# Shaping a nanobody against a Microvirga DUF2486 protein

The target is a DUF2486 family protein from Microvirga, or possibly one domain of it. The site lies on its helices and mixes hydrophobic side chains with polar and charged ones.

Target sequence: MNREQQAARVEKIVTTIAERAVSVPPDHRSAYIQDEVEKVRQAFLQTYEADEGLRACAMAFVDKMSGWIEARVHALETEAEAVGKTEADEGRTEPHS

Starting nanobody: DVQLVESGGGLVQPGGSLRLSCAASGFTISDYAMGWFRQAPGKEREFIGQIDRVGGSTWYAVSEKGRFTISRDNSKNTLYLQMNSLRPEDTAVYYCARLEVDEDWIFKSYWGQGTLVTVSS

Predicted starting complex, target first:
């Protein structure tokens, strides 16, 4: 796996889990993210088995994953609120003096 | 400049102990995950263990469990590897490494020059 493939995979994992986590009720979201992070940990132990330097970097990434996923969830929620406000403002522009 | 300089290697008898140091410059050691690796003659580089950023959780290769301990002194910007019950098969060049995922999601590692440990009677 080359650097571009490694980077694309890791970014996709974060964004995919975040997109799913946005749909999880907030009070269950941390448990969902934690379960997904553990699945990735197990997969990466196999994926990088042959290159201990890359595996160490992968484990350092896994240890920080929940923070990046949570930040992405927040960004997705903020974007959805902004779009909804813009559409509501445009669609509900009635004269009001 | 990012630099990692390992020291403390040398000749030690089987059953002995040795503490390796890794002095970091050009960055703050507590901001990164740090690891120890070794390479014996004619073998591929082998992971020993790593310590997380702040908080300092450690993780070790199964084969090294219980004999080696990673620690860090943030005030000295230095990483340590305590090695006990040394065996001839521990003879290797030992490297410390800074381990990261950059802003483009690329895994990067930065390595020191290594310090030689020889375990022999």
């Amino acid at each position: 796996m080359n650097r571009e493939q490694q980077a694309a995979r890791v970014e996709k994992i974060v964004t995919t889990i975040a997109e799913r986590a946005v749909s999880v009720p907030p009070d269950h979201r941390s448990a969902y993210i934690q379960d997904e992070v553990e699945k990735v940990r197990q997969a990466f132990l196999q994926t990088y088995e042959a290159d201990e330097g890359l595996r160490a970097c992968a484990m350092a990434f896994v240890d920080k994953m929940s923070g990046w996923i949570e930040a992405r969830v927040h960004a997705l929620e903020t974007e959805a609120e902004a779009v909804g406000k813009t559409e509501a403002d445009e669609g509900r522009t009635e004269p009001h003096s | 400049d990012v630099q990692l300089v390992e020291s403390g290697g040398g000749l030690v008898q089987p059953g002995g102990s040795l503490r390796l140091s890794c002095a970091a410059s050009g960055f703050t050691i507590s901001d990164y995950a740090m690891g120890w690796f070794r390479q014996a003659p004619g073998k591929e580089r082998e992971f020993i263990g790593q310590i997380d950023r702040v908080g300092g959780s450690t993780w070790y290769a199964v084969s090294e469990k219980g004999r080696f301990t990673i620690s860090r002194d943030n005030s000295k910007n230095t990483l340590y590897l305590q090695m006990n019950s040394l065996r001839p098969e521990d003879t290797a060049v030992y490297y410390c490494a800074r381990l990261e995922v950059d802003e483009d999601w690329i895994f990067k590692s930065y390595w020191g020059q290594g310090t030689l440990v020889t375990v022999s009677s």

All structures and outcomes described here are model predictions, plausible but unverified by experiment. Numbering runs sequentially along each chain rather than by an antibody scheme. Each step mutates the parent sequence, meaning the best binder design so far.

## The CDR3 loop

The first step is Trp105→Ile. The tryptophan lies against target Ala7, Val10, Glu11, Val14, Phe61 and Trp68, and its backbone hydrogen-bonds to Gln6. The variant is predicted to be a far weaker binder than the parent sequence. It has no reliable bound arrangement, probably because isoleucine cannot span this broad surface.

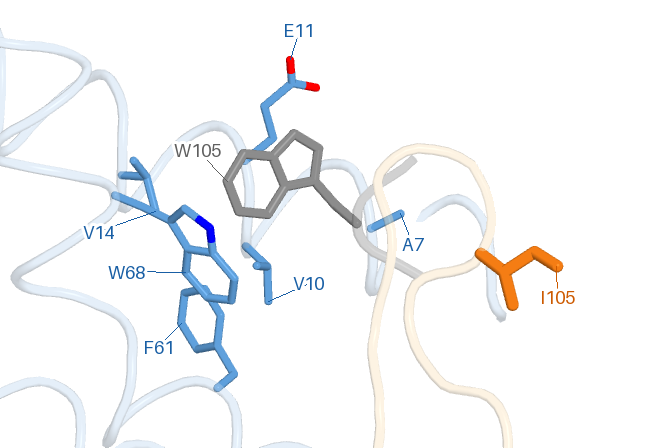
Trp105→Ile overlaid on the parent's pose, with the old side chain gray, the new one orange, and target Ala7, Val10, Glu11, Val14, Phe61 and Trp68 blue. Here and below, any dashes link polar atoms that lie close in one sampled model; some don't hold up in repeat predictions, and the text doesn't count them.

Trp105→Gly removes the side chain from the same patch. The complex is expected to form far less readily. No dependable pose emerges, which suggests that the backbone alone cannot hold the loop on the target.

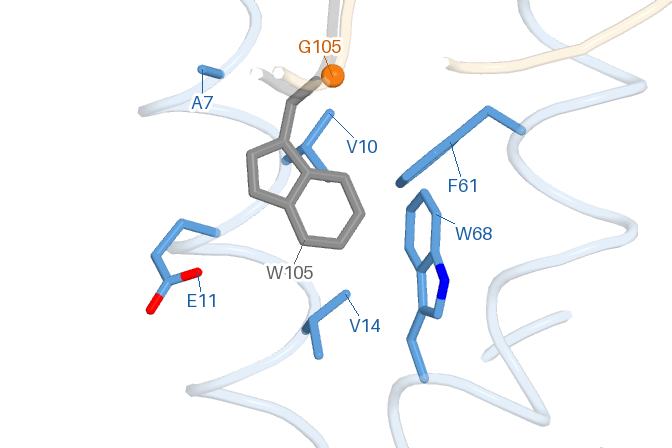
Trp105→Gly beside target Val10, Val14, Phe61 and Trp68.

Phe107→Leu changes a residue that contacts target Gln6, Val10, Tyr48, Leu54, Cys57, Ala58 and Phe61, and also makes a backbone hydrogen bond to Gln6. Predicted binding deteriorates sharply, and the binder's placement becomes uncertain. Leucine is hydrophobic, but presumably fills this pocket less well than a flat ring.

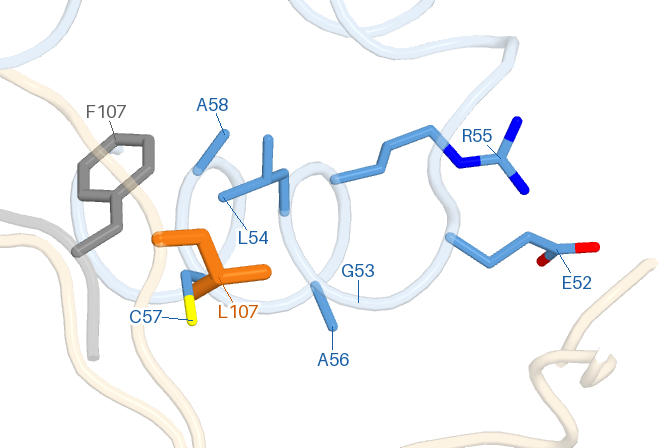
Phe107→Leu overlaid on the parent's pose, near target Leu54, Cys57 and Ala58.

Phe107→Tyr adds a hydroxyl to the ring in that pocket. In the model, association seems to deteriorate greatly, leaving no trustworthy contacts to inspect. A buried hydroxyl needs both room and a hydrogen-bond partner, and it may lack them here.

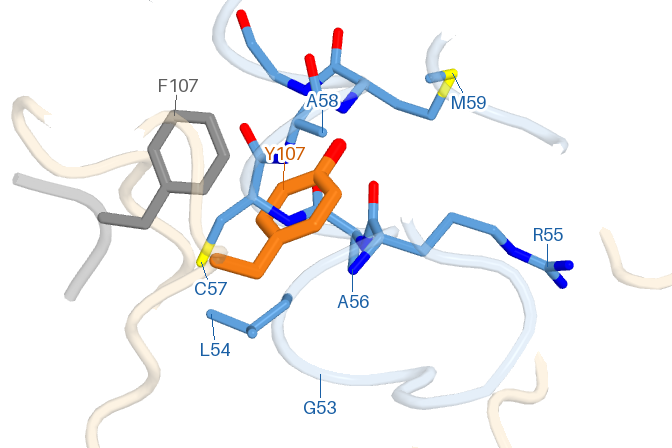
Phe107→Tyr overlaid on the parent's pose, along target Gly53 to Ala60.

Lys108→Leu replaces a residue that only grazes target Cys57. For predicted binding, the mutation is very harmful, and no convincing complex results. So marginal a contact does not explain the loss.

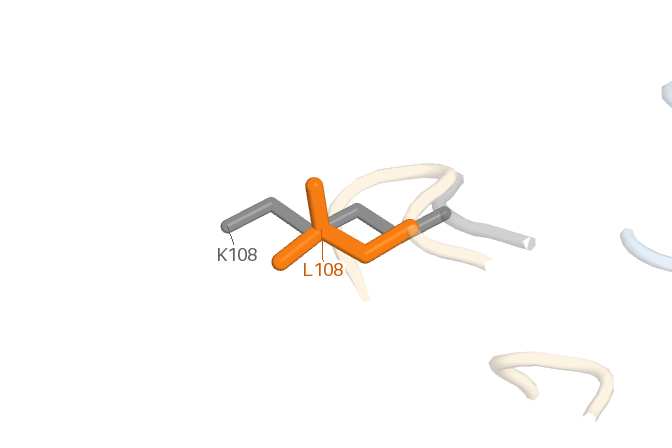
Lys108→Leu overlaid on the parent's pose, with no target residue near enough to draw.

Val101→Ala shortens a side chain resting on target Phe61. When it enters the parent sequence, modelled binding declines steeply. The pose is unresolved, but valine's methyl groups may be needed to reach the aromatic ring. The starting design remains the parent sequence.

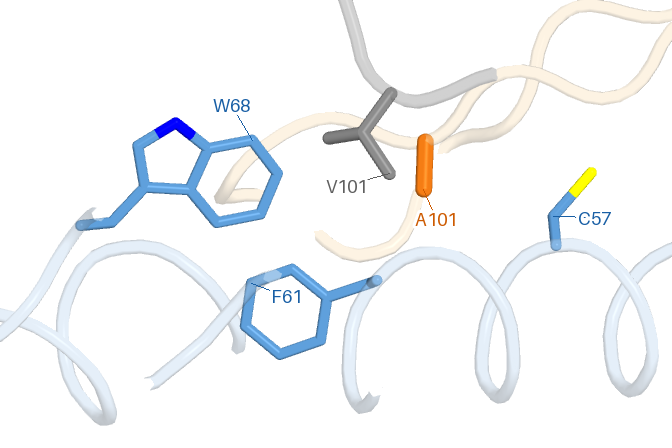
Val101→Ala overlaid on the parent's pose, near target Cys57, Phe61 and Trp68.

## CDR2 opposite target Ala56 and Asp63

Asp52→Ser changes a binder aspartate that sits against target Asp63. The variant is predicted to be a stronger binder and becomes the parent sequence. Serine only brushes Asp63, so the likely benefit is relief of repulsion between negative charges. Elsewhere, binder Gln50 gains a hydrogen bond to the backbone of target Ala56, binder Trp59 meets target Arg55, and binder Arg53 stops touching target Lys64.

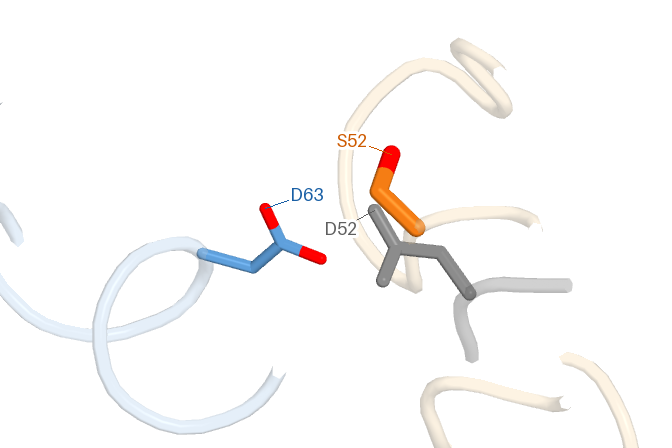
Asp52→Ser opposite target Asp63.

Ser52→Ile puts a branched hydrocarbon at that light contact with target Asp63. The complex is expected to form much less readily, and its geometry is uncertain. Isoleucine may suit the charged surroundings poorly, or its branch may crowd the nearby backbone.

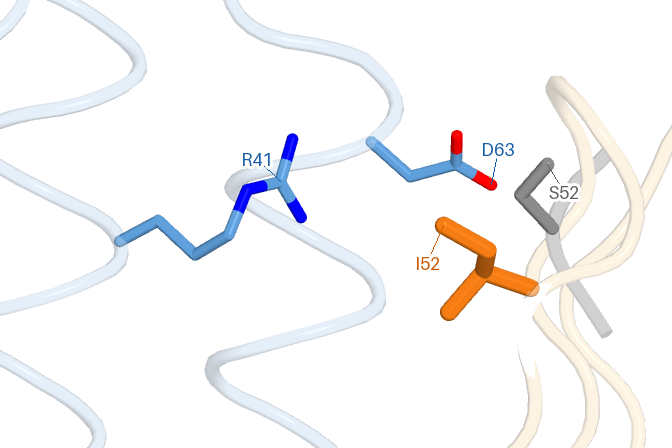
Ser52→Ile near target Arg41 and Asp63.

Gln50→Thr alters the residue that touches target Ala56 and hydrogen-bonds to its backbone. Relative to the parent sequence, computed binding deteriorates severely, with no reliable pose. Threonine is polar but probably too short to make the same bond.

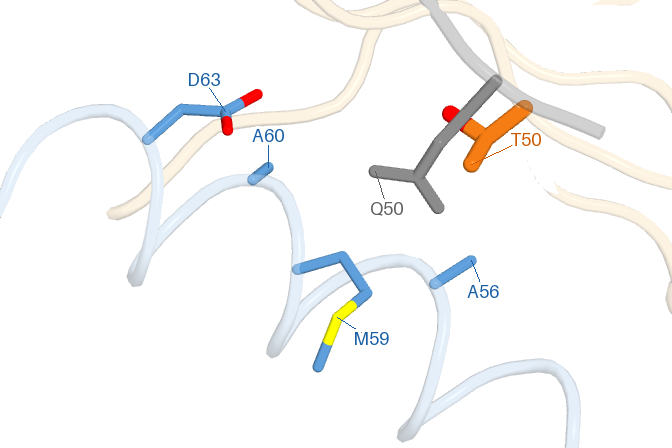
Gln50→Thr near target Ala56, Met59, Ala60 and Asp63.

Ser52→Arg places a positive charge where serine skims target Asp63. Predicted association seems to hold at about the same level, and the parent sequence keeps serine. Arginine lies against Asp63 and forms a salt bridge with it, but also approaches the positive target Arg41, while binder Trp59 loses target Arg55. These effects plausibly cancel, so a new salt bridge must be judged together with its neighbours.

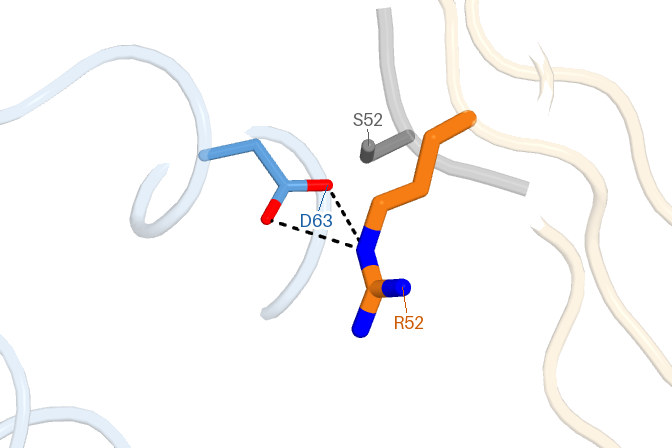
Ser52→Arg opposite target Asp63.

## CDR3 rings and CDR2 position 50

Phe107→Ala takes the ring out of the pocket lined by target Val10, Tyr48, Cys57 and their neighbours. The mutation is predicted to be very harmful to binding. The binder cannot be placed with confidence, and a methyl group would presumably leave most of the pocket empty.

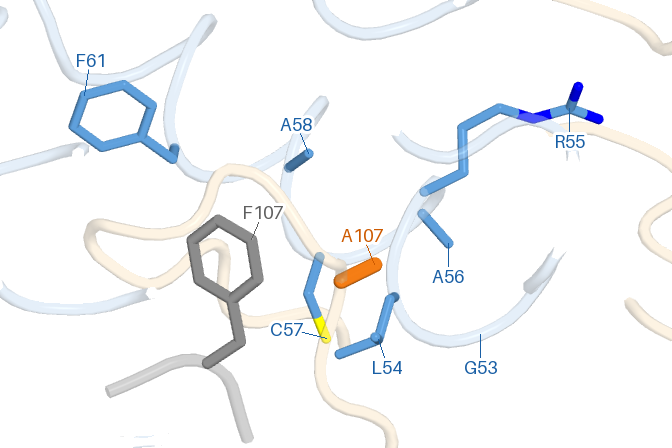
Phe107→Ala overlaid on the parent's pose, near target Leu54, Cys57, Ala58 and Phe61.

Gln50→Met exchanges the amide bonded to target Ala56 for a nonpolar chain of similar length. With this mutation, modelled binding declines sharply and no clear pose remains. Taken with the threonine result, this suggests that the position needs both reach and a hydrogen-bond donor.

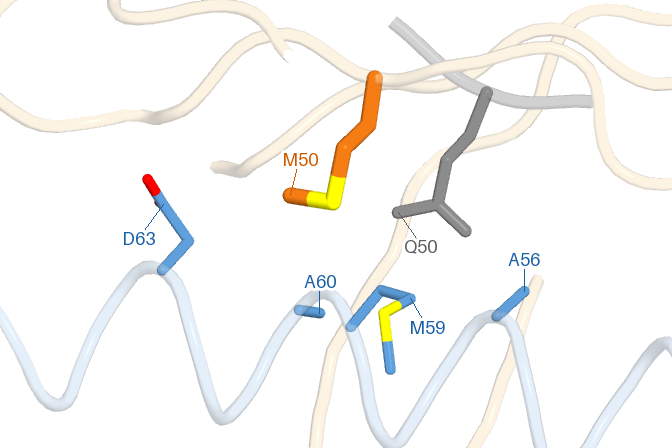
Gln50→Met near target Ala56, Met59, Ala60 and Asp63.

Trp105→Tyr offers a different aromatic to the patch that tryptophan covers, including target Val10, Val14 and Trp68. The variant is a much weaker binder in the prediction, with no dependable placement. Aromatic character alone appears insufficient, since tyrosine, like isoleucine and glycine, lacks the breadth of tryptophan's fused rings.

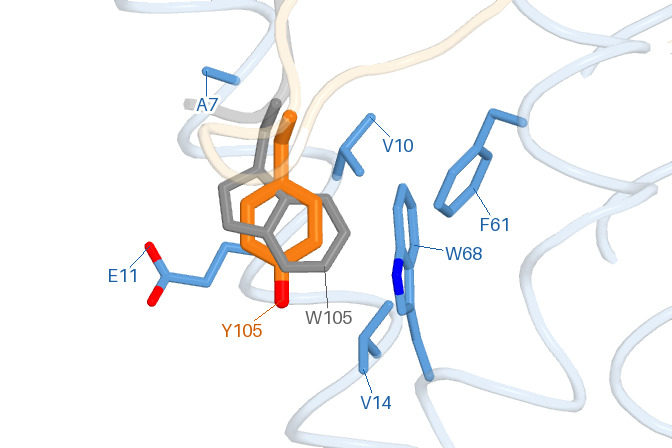
Trp105→Tyr beside target Val10, Val14, Phe61 and Trp68.

Phe107→Tyr returns, now alongside binder Ser52, at the ring contacting target Tyr48, Cys57 and Ala58. The complex is again expected to form far less readily, and its pose is unsettled. The change in CDR2 apparently does not offset the cost of the hydroxyl.

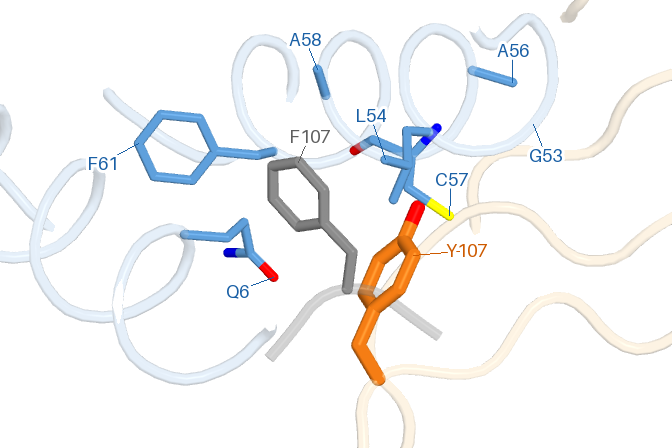
Phe107→Tyr overlaid on the parent's pose, near target Gln6, Leu54, Cys57, Ala58 and Phe61.

## CDR1 and CDR3 along target Cys57 to Lys64

Glu100→Asp shortens an acidic side chain that lightly touches target Cys57 and Ala60. Predicted binding improves, and the mutation is carried forward. Asp100 forms a salt bridge with target Lys64, and the backbone of binder Val101 gains a hydrogen bond to the same lysine. The shorter chain probably positions its charge better. That seems to outweigh the contacts lost by binder Phe47 with target Ala56, and by binder Phe107 with target Leu54 and Phe61.

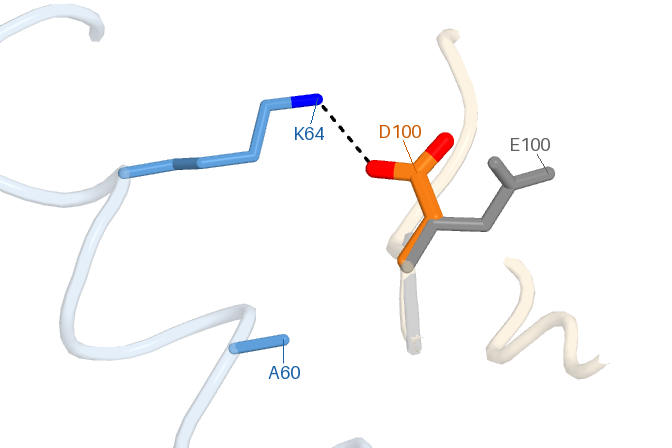
Glu100→Asp near target Ala60 and Lys64.

Ala33→Ser adds a hydroxyl to a CDR1 residue resting on target Ala60. Modelled association seems to improve, and this variant becomes the parent sequence. Serine touches the same alanine, so the contacts do not account for the gain.

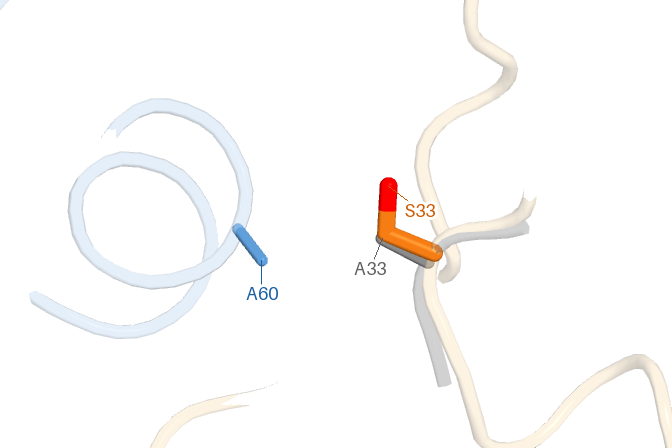
Ala33→Ser beside target Ala60.

Phe107→Arg replaces the ring that now contacts target Gln6, Val10, Tyr48, Cys57 and Ala58. For computed binding, the mutation is severely harmful, and no credible complex emerges. Burying a charge in this largely nonpolar pocket is likely to be costly.

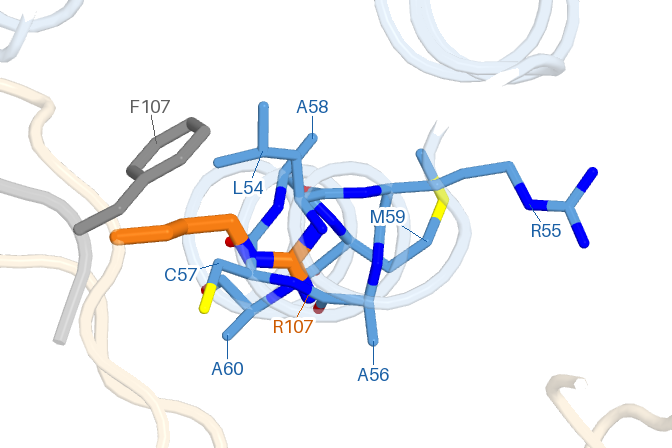
Phe107→Arg overlaid on the parent's pose, along target Leu54 to Ala60.

Asp100→Arg reverses the charge paired with target Lys64. When it is introduced, predicted binding declines greatly. The pose is uncertain, but the attraction to the lysine has probably become repulsion, and the extra bulk may add to the cost.

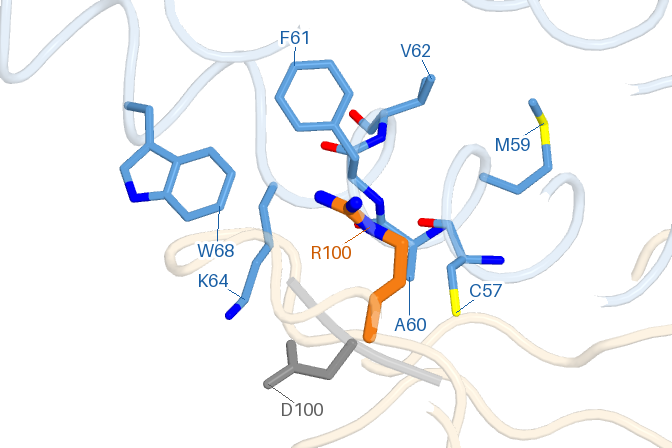
Asp100→Arg overlaid on the parent's pose, near target Ala60, Phe61, Lys64 and Trp68.

## The whole interface

The best design combines Asp52→Ser, Glu100→Asp and Ala33→Ser. It has a confidently modelled interface and is predicted to bind far better than the start.

Final nanobody: DVQLVESGGGLVQPGGSLRLSCAASGFTISDYSMGWFRQAPGKEREFIGQISRVGGSTWYAVSEKGRFTISRDNSKNTLYLQMNSLRPEDTAVYYCARLDVDEDWIFKSYWGQGTLVTVSS

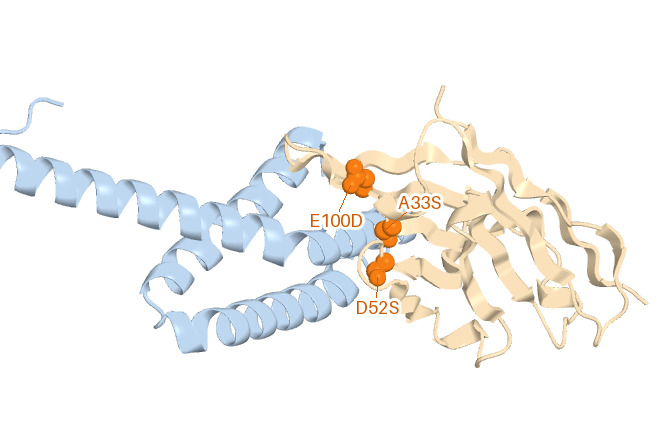
The final complex, with the target pale blue, the binder pale orange, and the changed side chains Ser33, Ser52 and Asp100 as orange spheres.

The predictions favor a closely fitted hydrophobic core in CDR3. It needs tryptophan at 105 across target Val10, Val14, Phe61 and Trp68, phenylalanine at 107 among target Tyr48, Cys57 and Ala58, and valine rather than alanine at 101. Binder Phe37, Phe47, Trp59, Leu99 and Ile106 add contacts, and binder Arg53 forms a salt bridge with target Asp63, though no step tests these positions.

Around that core, the predictions favor well-placed polar groups: glutamine at 50 for the backbone of target Ala56, aspartate at 100 for target Lys64, serine at 33 against target Ala60, and serine or arginine at 52 beside target Asp63. They argue against smaller residues at 105, departures from phenylalanine at 107, threonine or methionine at 50, aspartate or isoleucine at 52, arginine at 100, and leucine in place of Lys108.